Designing a minibinder against the kinase RsbW

The binder covered a mostly helical surface of RsbW, a serine/threonine-protein kinase from Actinomycetes. One helix there carried several acidic side chains and a methionine, while another offered leucines, an alanine and a glutamine.

Target sequence: MEENAPLEREDAQLIEVRTAAIPHVVPTLRTIVADIAMRQDFDLDAVEDLRMAVDEACSMLLPAAADGKLTCVFSWIEGRIEVTVSVLSDEADHGDDTGLSWQLLTALATSARRTVTPADGRYLSRVQLVRESEAAPS

Starting binder, 92 residues: QEISIRRLVKEFIHAVAEVLGLPDGYDEFEDEAEEVVKLILSHPNNEELIHKYLLKLASKVIRKSKNPKYDDEPIQEIVEEFTEKAFEELNR

A model of the two together, with the target as the first chain:
Amino acid sequence: MEENAPLEREDAQLIEVRTAAIPHVVPTLRTIVADIAMRQDFDLDAVEDLRMAVDEACSMLLPAAADGKLTCVFSWIEGRIEVTVSVLSDEADHGDDTGLSWQLLTALATSARRTVTPADGRYLSRVQLVRESEAAPS
Amino acid sequence: QEISIRRLVKEFIHAVAEVLGLPDGYDEFEDEAEEVVKLILSHPNNEELIHKYLLKLASKVIRKSKNPKYDDEPIQEIVEEFTEKAFEELNR
Repeated sequence: MEENAPLEREDAQLIEVRTAAIPHVVPTLRTIVADIAMRQDFDLDAVEDLRMAVDEACSMLLPAAADGKLTCVFSWIEGRIEVTVSVLSDEADHGDDTGLSWQLLTALATSARRTVTPADGRYLSRVQLVRESEAAPS
Repeated sequence: QEISIRRLVKEFIHAVAEVLGLPDGYDEFEDEAEEVVKLILSHPNNEELIHKYLLKLASKVIRKSKNPKYDDEPIQEIVEEFTEKAFEELNR
């Protein structure tokens, strides 16, 4: 018998931003992730890394936003912050994983990945990054 | 080793700036450069962290250039070259 598993992240918090896919929204997204990270007691290096990672993720996705919209979801628990940036694209191909922006993003995050999945005649192009606190020994 | 690493980081900034067409005398990154030197010296056996710190520094130089068109490959090569140089210097 398979009941619903209890939510492992009952204390998880979430902010979702739906906005125009234009460069001038990126500073707002950087500010949001920095505020979350500072309130979660991430060190200053990690705060800077997250700000830069948001910047890189947006740079990769903004040009592809076919409907001019961008969604950014910030989700976090103690010691772990997850950011997912997504746009709807006309193209299934997200290009080469050897670019400088992707290289930087993967160096700034504990993990990162990008996916492209079909969505109602277009493609949902998504970049997800996770940063974990390094000082979680107990 | 500190003097050698500081020299390498300064050379790194000049090399990245040259690809971007920026002028010589790139003193506006002194604070960032010293932070990177300190971090590299603190993690001499971790080549991945050295690579990360140099990538971050390169990104800051790129953003200051405000050059929207530059080739990634020369900058990636510079980061890789200087990561190896710094790691070798610290582990001689």

Initially, the binder's third helix lay across both target helices, pairing Lys52 and Lys56 with the target's Asp45 and Asp49. Its fourth helix met the target around Leu100. All structures and binding outcomes described here were computational estimates, and none was measured.

1. The mutant L55V+K56Q+K60L+Q76W scored far below the starting design and had no reliable pose. The swaps shortened binder Leu55, which had rested on the target's Gln103 and Leu104, and replaced the hydrogen-bonding Gln76 with a bulky ring. They also removed two positive charges near the acidic helix, probably a costly loss, although no single swap could be blamed.

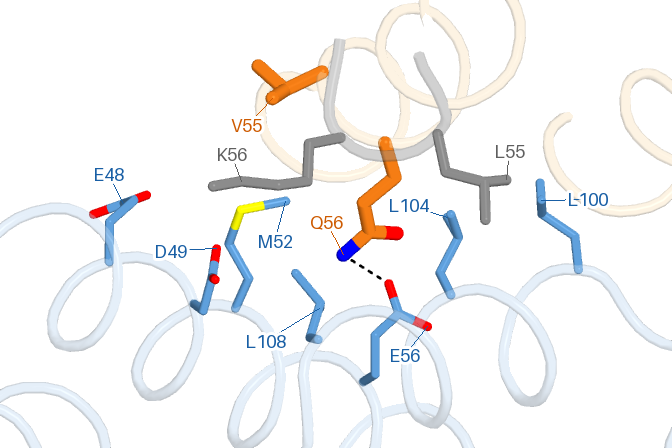
K56Q and L55V are shown near target Asp49, Met52 and Leu104, with old side chains gray, new ones orange and target residues blue. The close-ups each come from a single predicted structure, whose polar contacts are dashed; the discussion ignores those that don't recur across predictions.

2. H51Q+R63H+Y70W+D72V also scored far below the start, with no dependable placement on the target. Binder His51 had hydrogen-bonded to target Gln103, Arg63 had paired with target Glu56, and Asp72 had bonded to the backbone of target Leu100. Histidine is mostly uncharged and valine's side chain cannot hydrogen-bond, so lost polar contacts may have contributed.

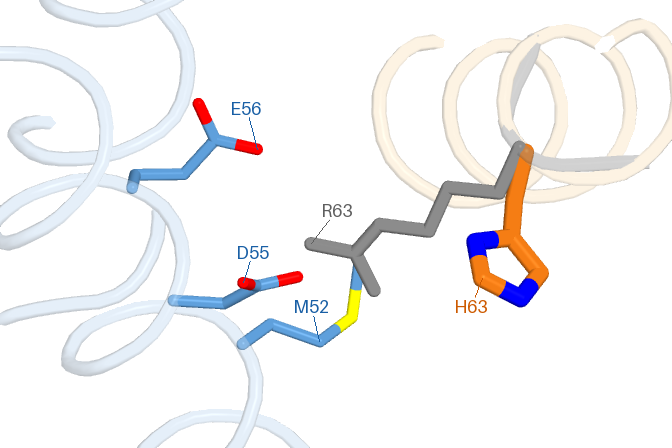
R63H is shown near target Met52, Asp55 and Glu56, with the mutant laid onto the earlier pose.

3. H51K+S59A+K60R+Q76L scored above the start and became the best design so far. The binder shifted, with Lys51 preserving the hydrogen bond to target Gln103. Ala59 settled against target Met52 and Leu108, which serine had not engaged firmly, and Arg60 formed salt bridges with target Asp45 and Asp49 that lysine had not made. Leu76 gave up hydrogen bonds to pack on target Gly99 and Leu100. Elsewhere, binder Leu55 reached target Ala107, and binder Lys52 lost its bridge to Asp49. Better matching of nonpolar surfaces and charges plausibly explained the gain, which belonged to the swaps as a group.

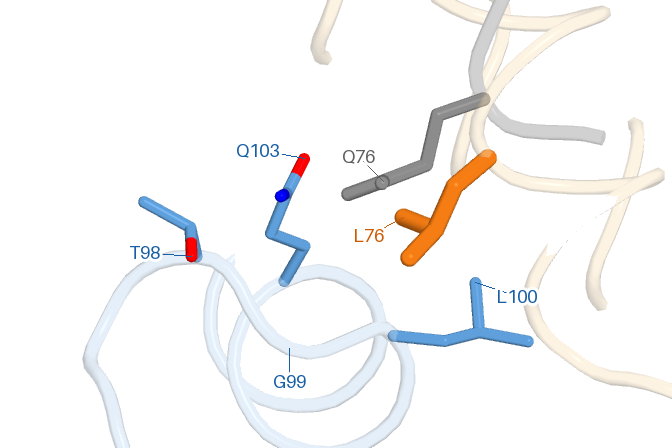
Q76L is shown beside target Thr98, Gly99, Leu100 and Gln103.

4. I75L+L76A scored below the best design so far. Binder position 75 still touched target Leu100, but Ala76 made no lasting contact where leucine had covered Gly99 and Leu100. The lost nonpolar packing was the likelier cause.

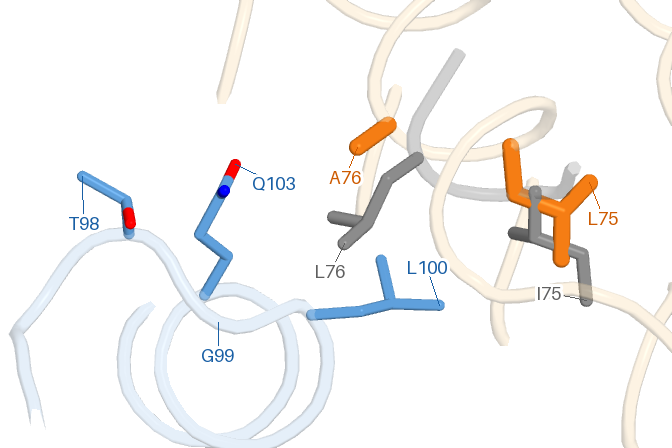
L76A and I75L are shown near target Gly99, Leu100 and Gln103.

5. With L55I+A59M+L76S+E80H, the mutant scored far below the best design so far and could not be placed reliably. Isoleucine branches closer to the backbone than leucine and may have fitted poorly against target Gln103, Leu104 and Ala107. Methionine demanded more room than binder Ala59, and serine removed the nonpolar bulk of Leu76. Binder Glu80 had made no persistent contact.

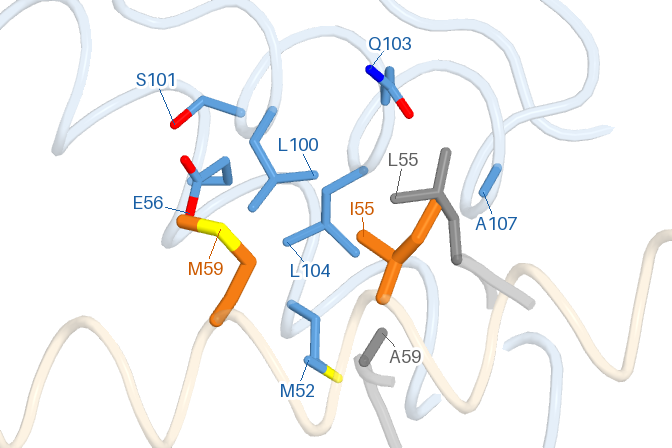
L55I and A59M are shown near target Met52, Gln103, Leu104 and Ala107.

6. E35K+D72T scored above the best design so far, and both swaps were carried forward. Glu35, on the binder's second helix, had made no stable contact, whereas lysine there paired with target Asp45. Thr72 packed on target Leu100 as aspartate had, but without a charge. Binder Lys56 and Arg60 lost their bridges to Asp45, while Arg63 gained one to target Asp55. Removing two negative charges probably suited this acidic, partly nonpolar surface.

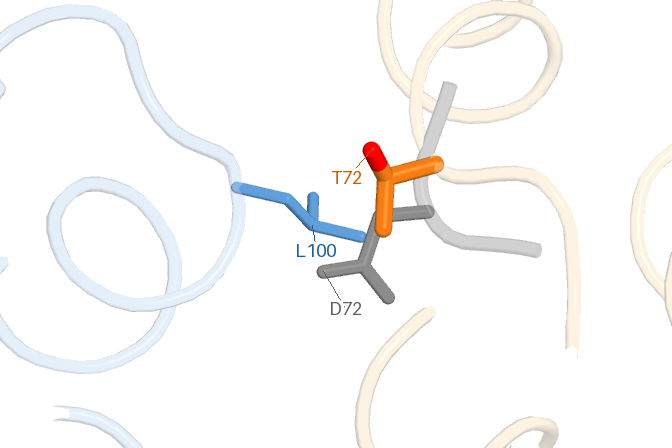
D72T is shown beside target Leu100.

7. L55R+L76F scored far below the new best design, and its pose was uncertain. Arginine brought a charge to where binder Leu55 had packed on target Gln103, Leu104 and Ala107, with no acid among them to compensate. Phenylalanine put a rigid ring where leucine had met target Leu100. Either change could have disturbed the fit.

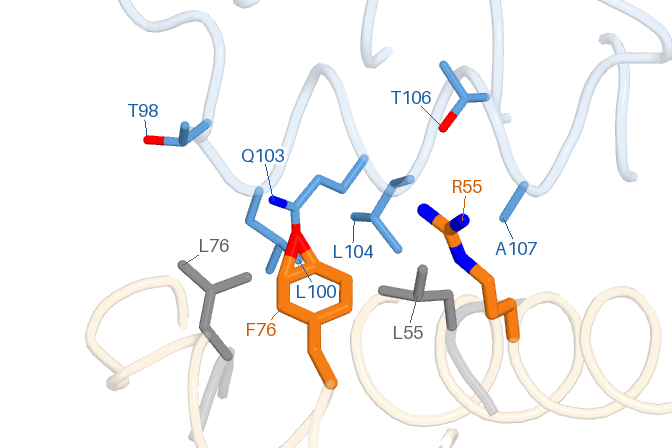
L55R and L76F are shown near target Leu100, Gln103, Leu104 and Ala107.

8. The pair K35R+L76Y likewise scored far below the best design so far, without a trustworthy pose. Arginine retained the charge that binder Lys35 had offered target Asp45, so suspicion fell more on tyrosine beside target Leu100. Every aromatic residue at binder position 76 had now accompanied a lost pose, suggesting a limit on size or shape, though none was tested alone.

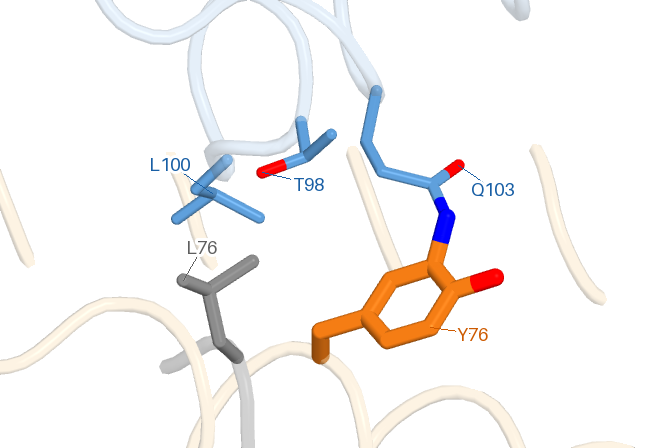
L76Y is shown beside target Thr98, Leu100 and Gln103.

9. R60M+Y70P scored below the best design so far. Binder Arg60 had bridged to target Asp49, hydrogen-bonded to the backbone of Asp45 and packed on Glu48 and Met52. Methionine kept none of this, and proline lost Tyr70's contact with target Leu100. The binder shifted, breaking its Lys35 salt bridge and drawing Leu55 off target Ala107. Arg60 may therefore have helped fix its position.

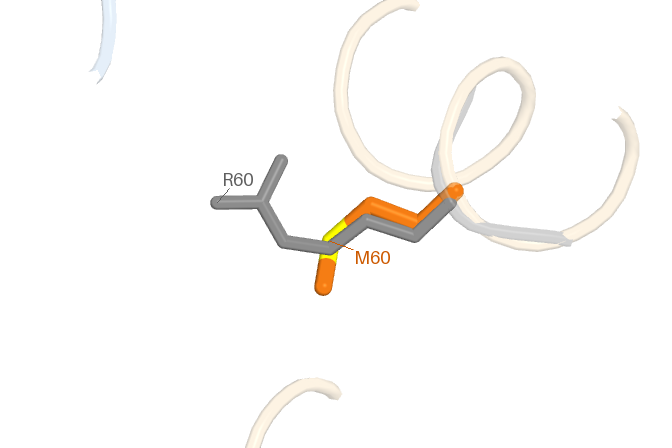
R60M is shown with the old binder laid onto the new pose and no target residue close enough to draw.

10. K51T+K52R+Y70V scored far below the best design so far. The short Thr51 lost the hydrogen bond to target Gln103, and Val70 lost the packing on target Leu100. Binder Arg52 added hydrogen bonds to the backbone of target Thr106, Ala107 and Ala109, but these apparently could not make up for the other changes.

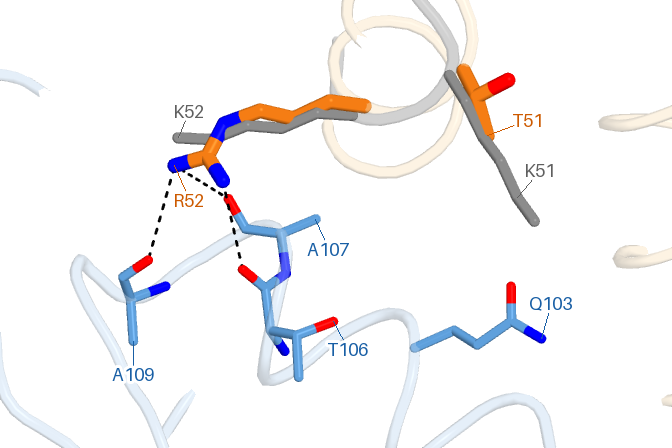
K52R and K51T are shown near target Gln103, Thr106, Ala107 and Ala109.

11. K52D+A59R scored far below the best design so far. Binder Asp52 still touched target Ala107 but reversed a charge near an acidic surface. Arg59 gained salt bridges with target Asp55 and Glu56 and kept contact with Met52, while exchanging Leu108 for Leu104. Meanwhile, binder Arg60 lost its bridge to target Asp49. A long side chain at 59 may have disturbed its neighbors, and the new salt bridges did not rescue the mutant.

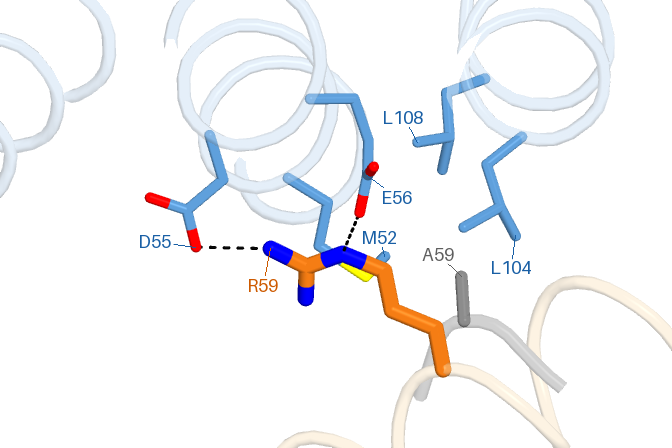
A59R is shown among target Met52, Asp55, Glu56, Leu104 and Leu108.

12. The mutant K35N+T72N scored below the best design so far. Binder Asn35 lost the salt bridge to target Asp45, while Asn72 still packed on target Leu100. Binder Ala59 also lost contact with target Leu108. Because position 35 remained free of negative charge, the result suggested that lysine offered more than simply removing glutamate, though the swap at 72 could also have mattered.

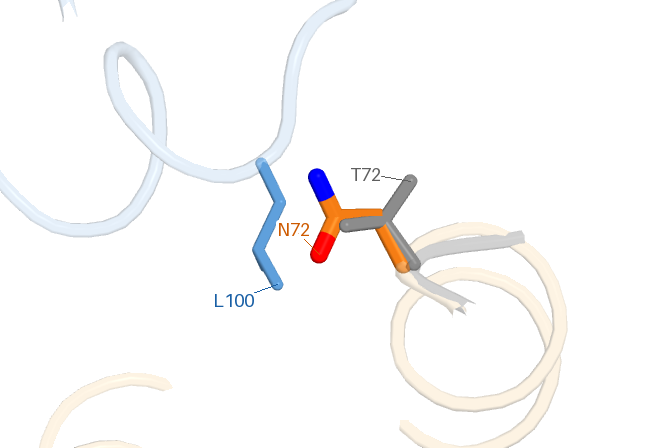
T72N is shown beside target Leu100.

13. R60M+R63K+Y70H+I75L scored far below the best design so far. Binder Met60 and His70 made no lasting contacts, and the pose shifted much as in mutant 9. Lys63 kept a bridge to target Asp55 but lacked arginine's contacts with target Glu48 and Met52, while Leu75 stayed on target Leu100. The combined losses at both ends of the interface may have deepened the drop.

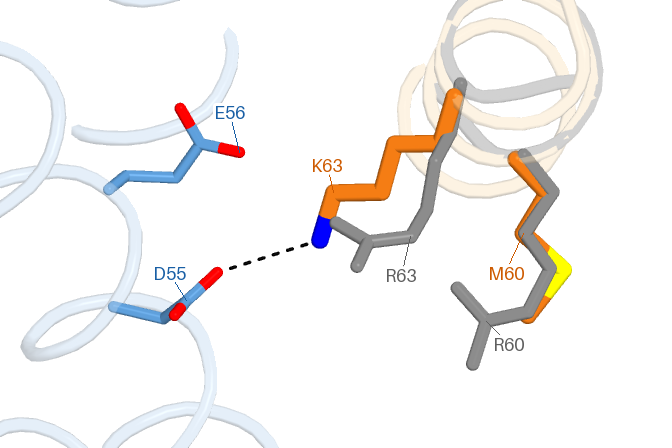
R63K and R60M are shown with target Asp55 and Glu56, the old binder laid onto the new pose.

14. R60H+I62V+T72S scored below the best design so far. Binder Val62 packed on target Leu100, which isoleucine had only grazed, and Ser72 added a hydrogen bond to its backbone. His60, however, lost arginine's contacts, and the binder shifted, breaking its links to target Asp45 and the hydrogen bond to Gln103. Similar movement whenever Arg60 was replaced supported its role as an anchor.

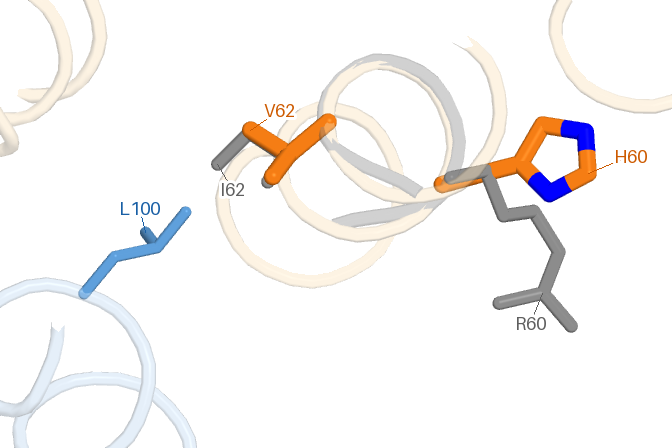
R60H and I62V are shown with target Leu100, the old binder laid onto the new pose.

15. K51Q+I62A+I75M scored far below the best design so far and yielded no convincing pose. Binder Lys51 had hydrogen-bonded to target Gln103, Ile75 had packed on target Leu100, and Ile62 had scarcely met the target. These modest contacts did not readily explain so large a fall. Shrinking Ile62 might have loosened the binder's own core.

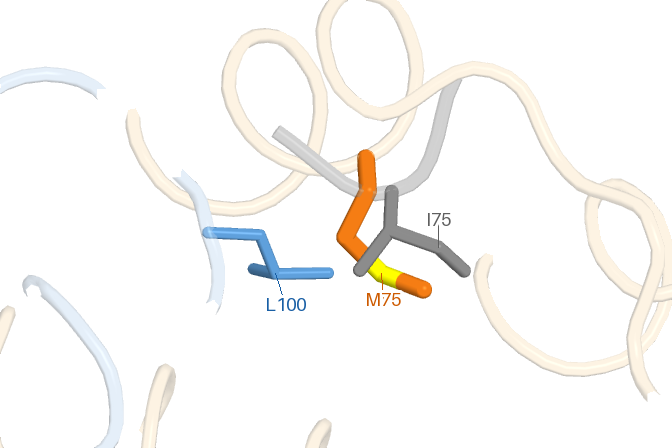
I75M is shown beside target Leu100.

16. H43N+K56R+R63K scored above the best design so far and replaced it. Binder Arg56 kept lysine's bridge to target Asp49 and its packing on Ala107, adding a hydrogen bond to the Ala107 backbone and packing on Leu108. Binder Lys52 gained a bond to the backbone of target Ala109. Lys63 retained contact with target Glu48 and Met52, lost the Asp55 bridge and no longer lay near the like-charged Arg30. Position 43 made no stable contact before or after. Arg56 offered the clearest explanation, but was not isolated. R63K had also appeared in mutant 13, so its value probably depended on the accompanying swaps.

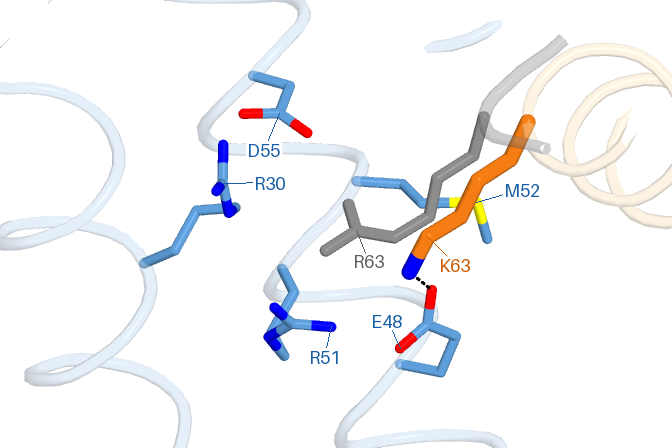
R63K is shown among target Arg30, Glu48, Arg51, Met52 and Asp55.

17. K52A+R56A+I62A+K63T scored far below the new best design, leaving no reliable pose. The swaps removed binder side chains that had paired with target Glu48 and Asp49 and bonded to the backbone of Ala107 and Ala109. Losing three positive charges was probably costly, although I62A, shared with mutant 15, may also have contributed.

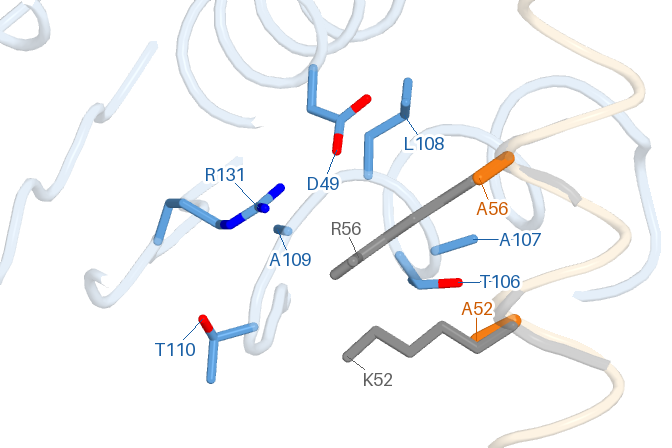
R56A and K52A are shown near target Asp49, Ala107, Ala109 and Arg131, with the mutant laid onto the earlier pose.

Mutant 16 was the best design overall, scoring far above the start with a confidently predicted interface. It carried E35K+H43N+H51K+K56R+S59A+K60R+R63K+D72T+Q76L.

Final binder: QEISIRRLVKEFIHAVAEVLGLPDGYDEFEDEAEKVVKLILSNPNNEELIKKYLLRLAARVIKKSKNPKYDTEPILEIVEEFTEKAFEELNR

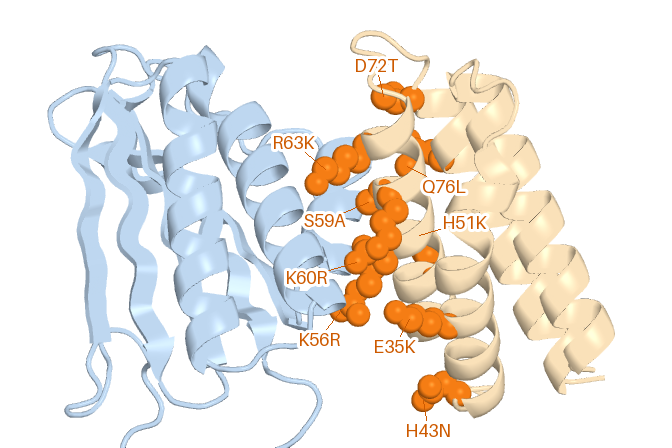
The final complex is shown with the target pale blue, the binder pale orange and side chains that differ from the start as orange spheres.

For this target, the predictions favored positive charges along the acidic helix: binder Lys35 opposite Asp45, Arg56 and Arg60 opposite Asp49, and Lys63 opposite Glu48. Long polar side chains suited the edge of the site, where binder Lys51 bonded to target Gln103, and Lys52 and Arg56 reached exposed target backbone. In the center, the predictions favored leucine at binder position 55, against target Gln103, Leu104 and Ala107, and a small alanine at 59, against target Met52 and Leu108. Target Leu100 was best served by an uncharged cluster of binder Tyr70, Thr72, Ile75 and Leu76.

Because swaps always came in groups, the warnings applied most firmly to those combinations. The predictions disfavored replacing binder Leu55, Arg60 or Tyr70, placing long side chains at 59, shrinking Ile62, putting aromatic or very small residues at 76, and stripping positive charge from the face that met the acidic helix.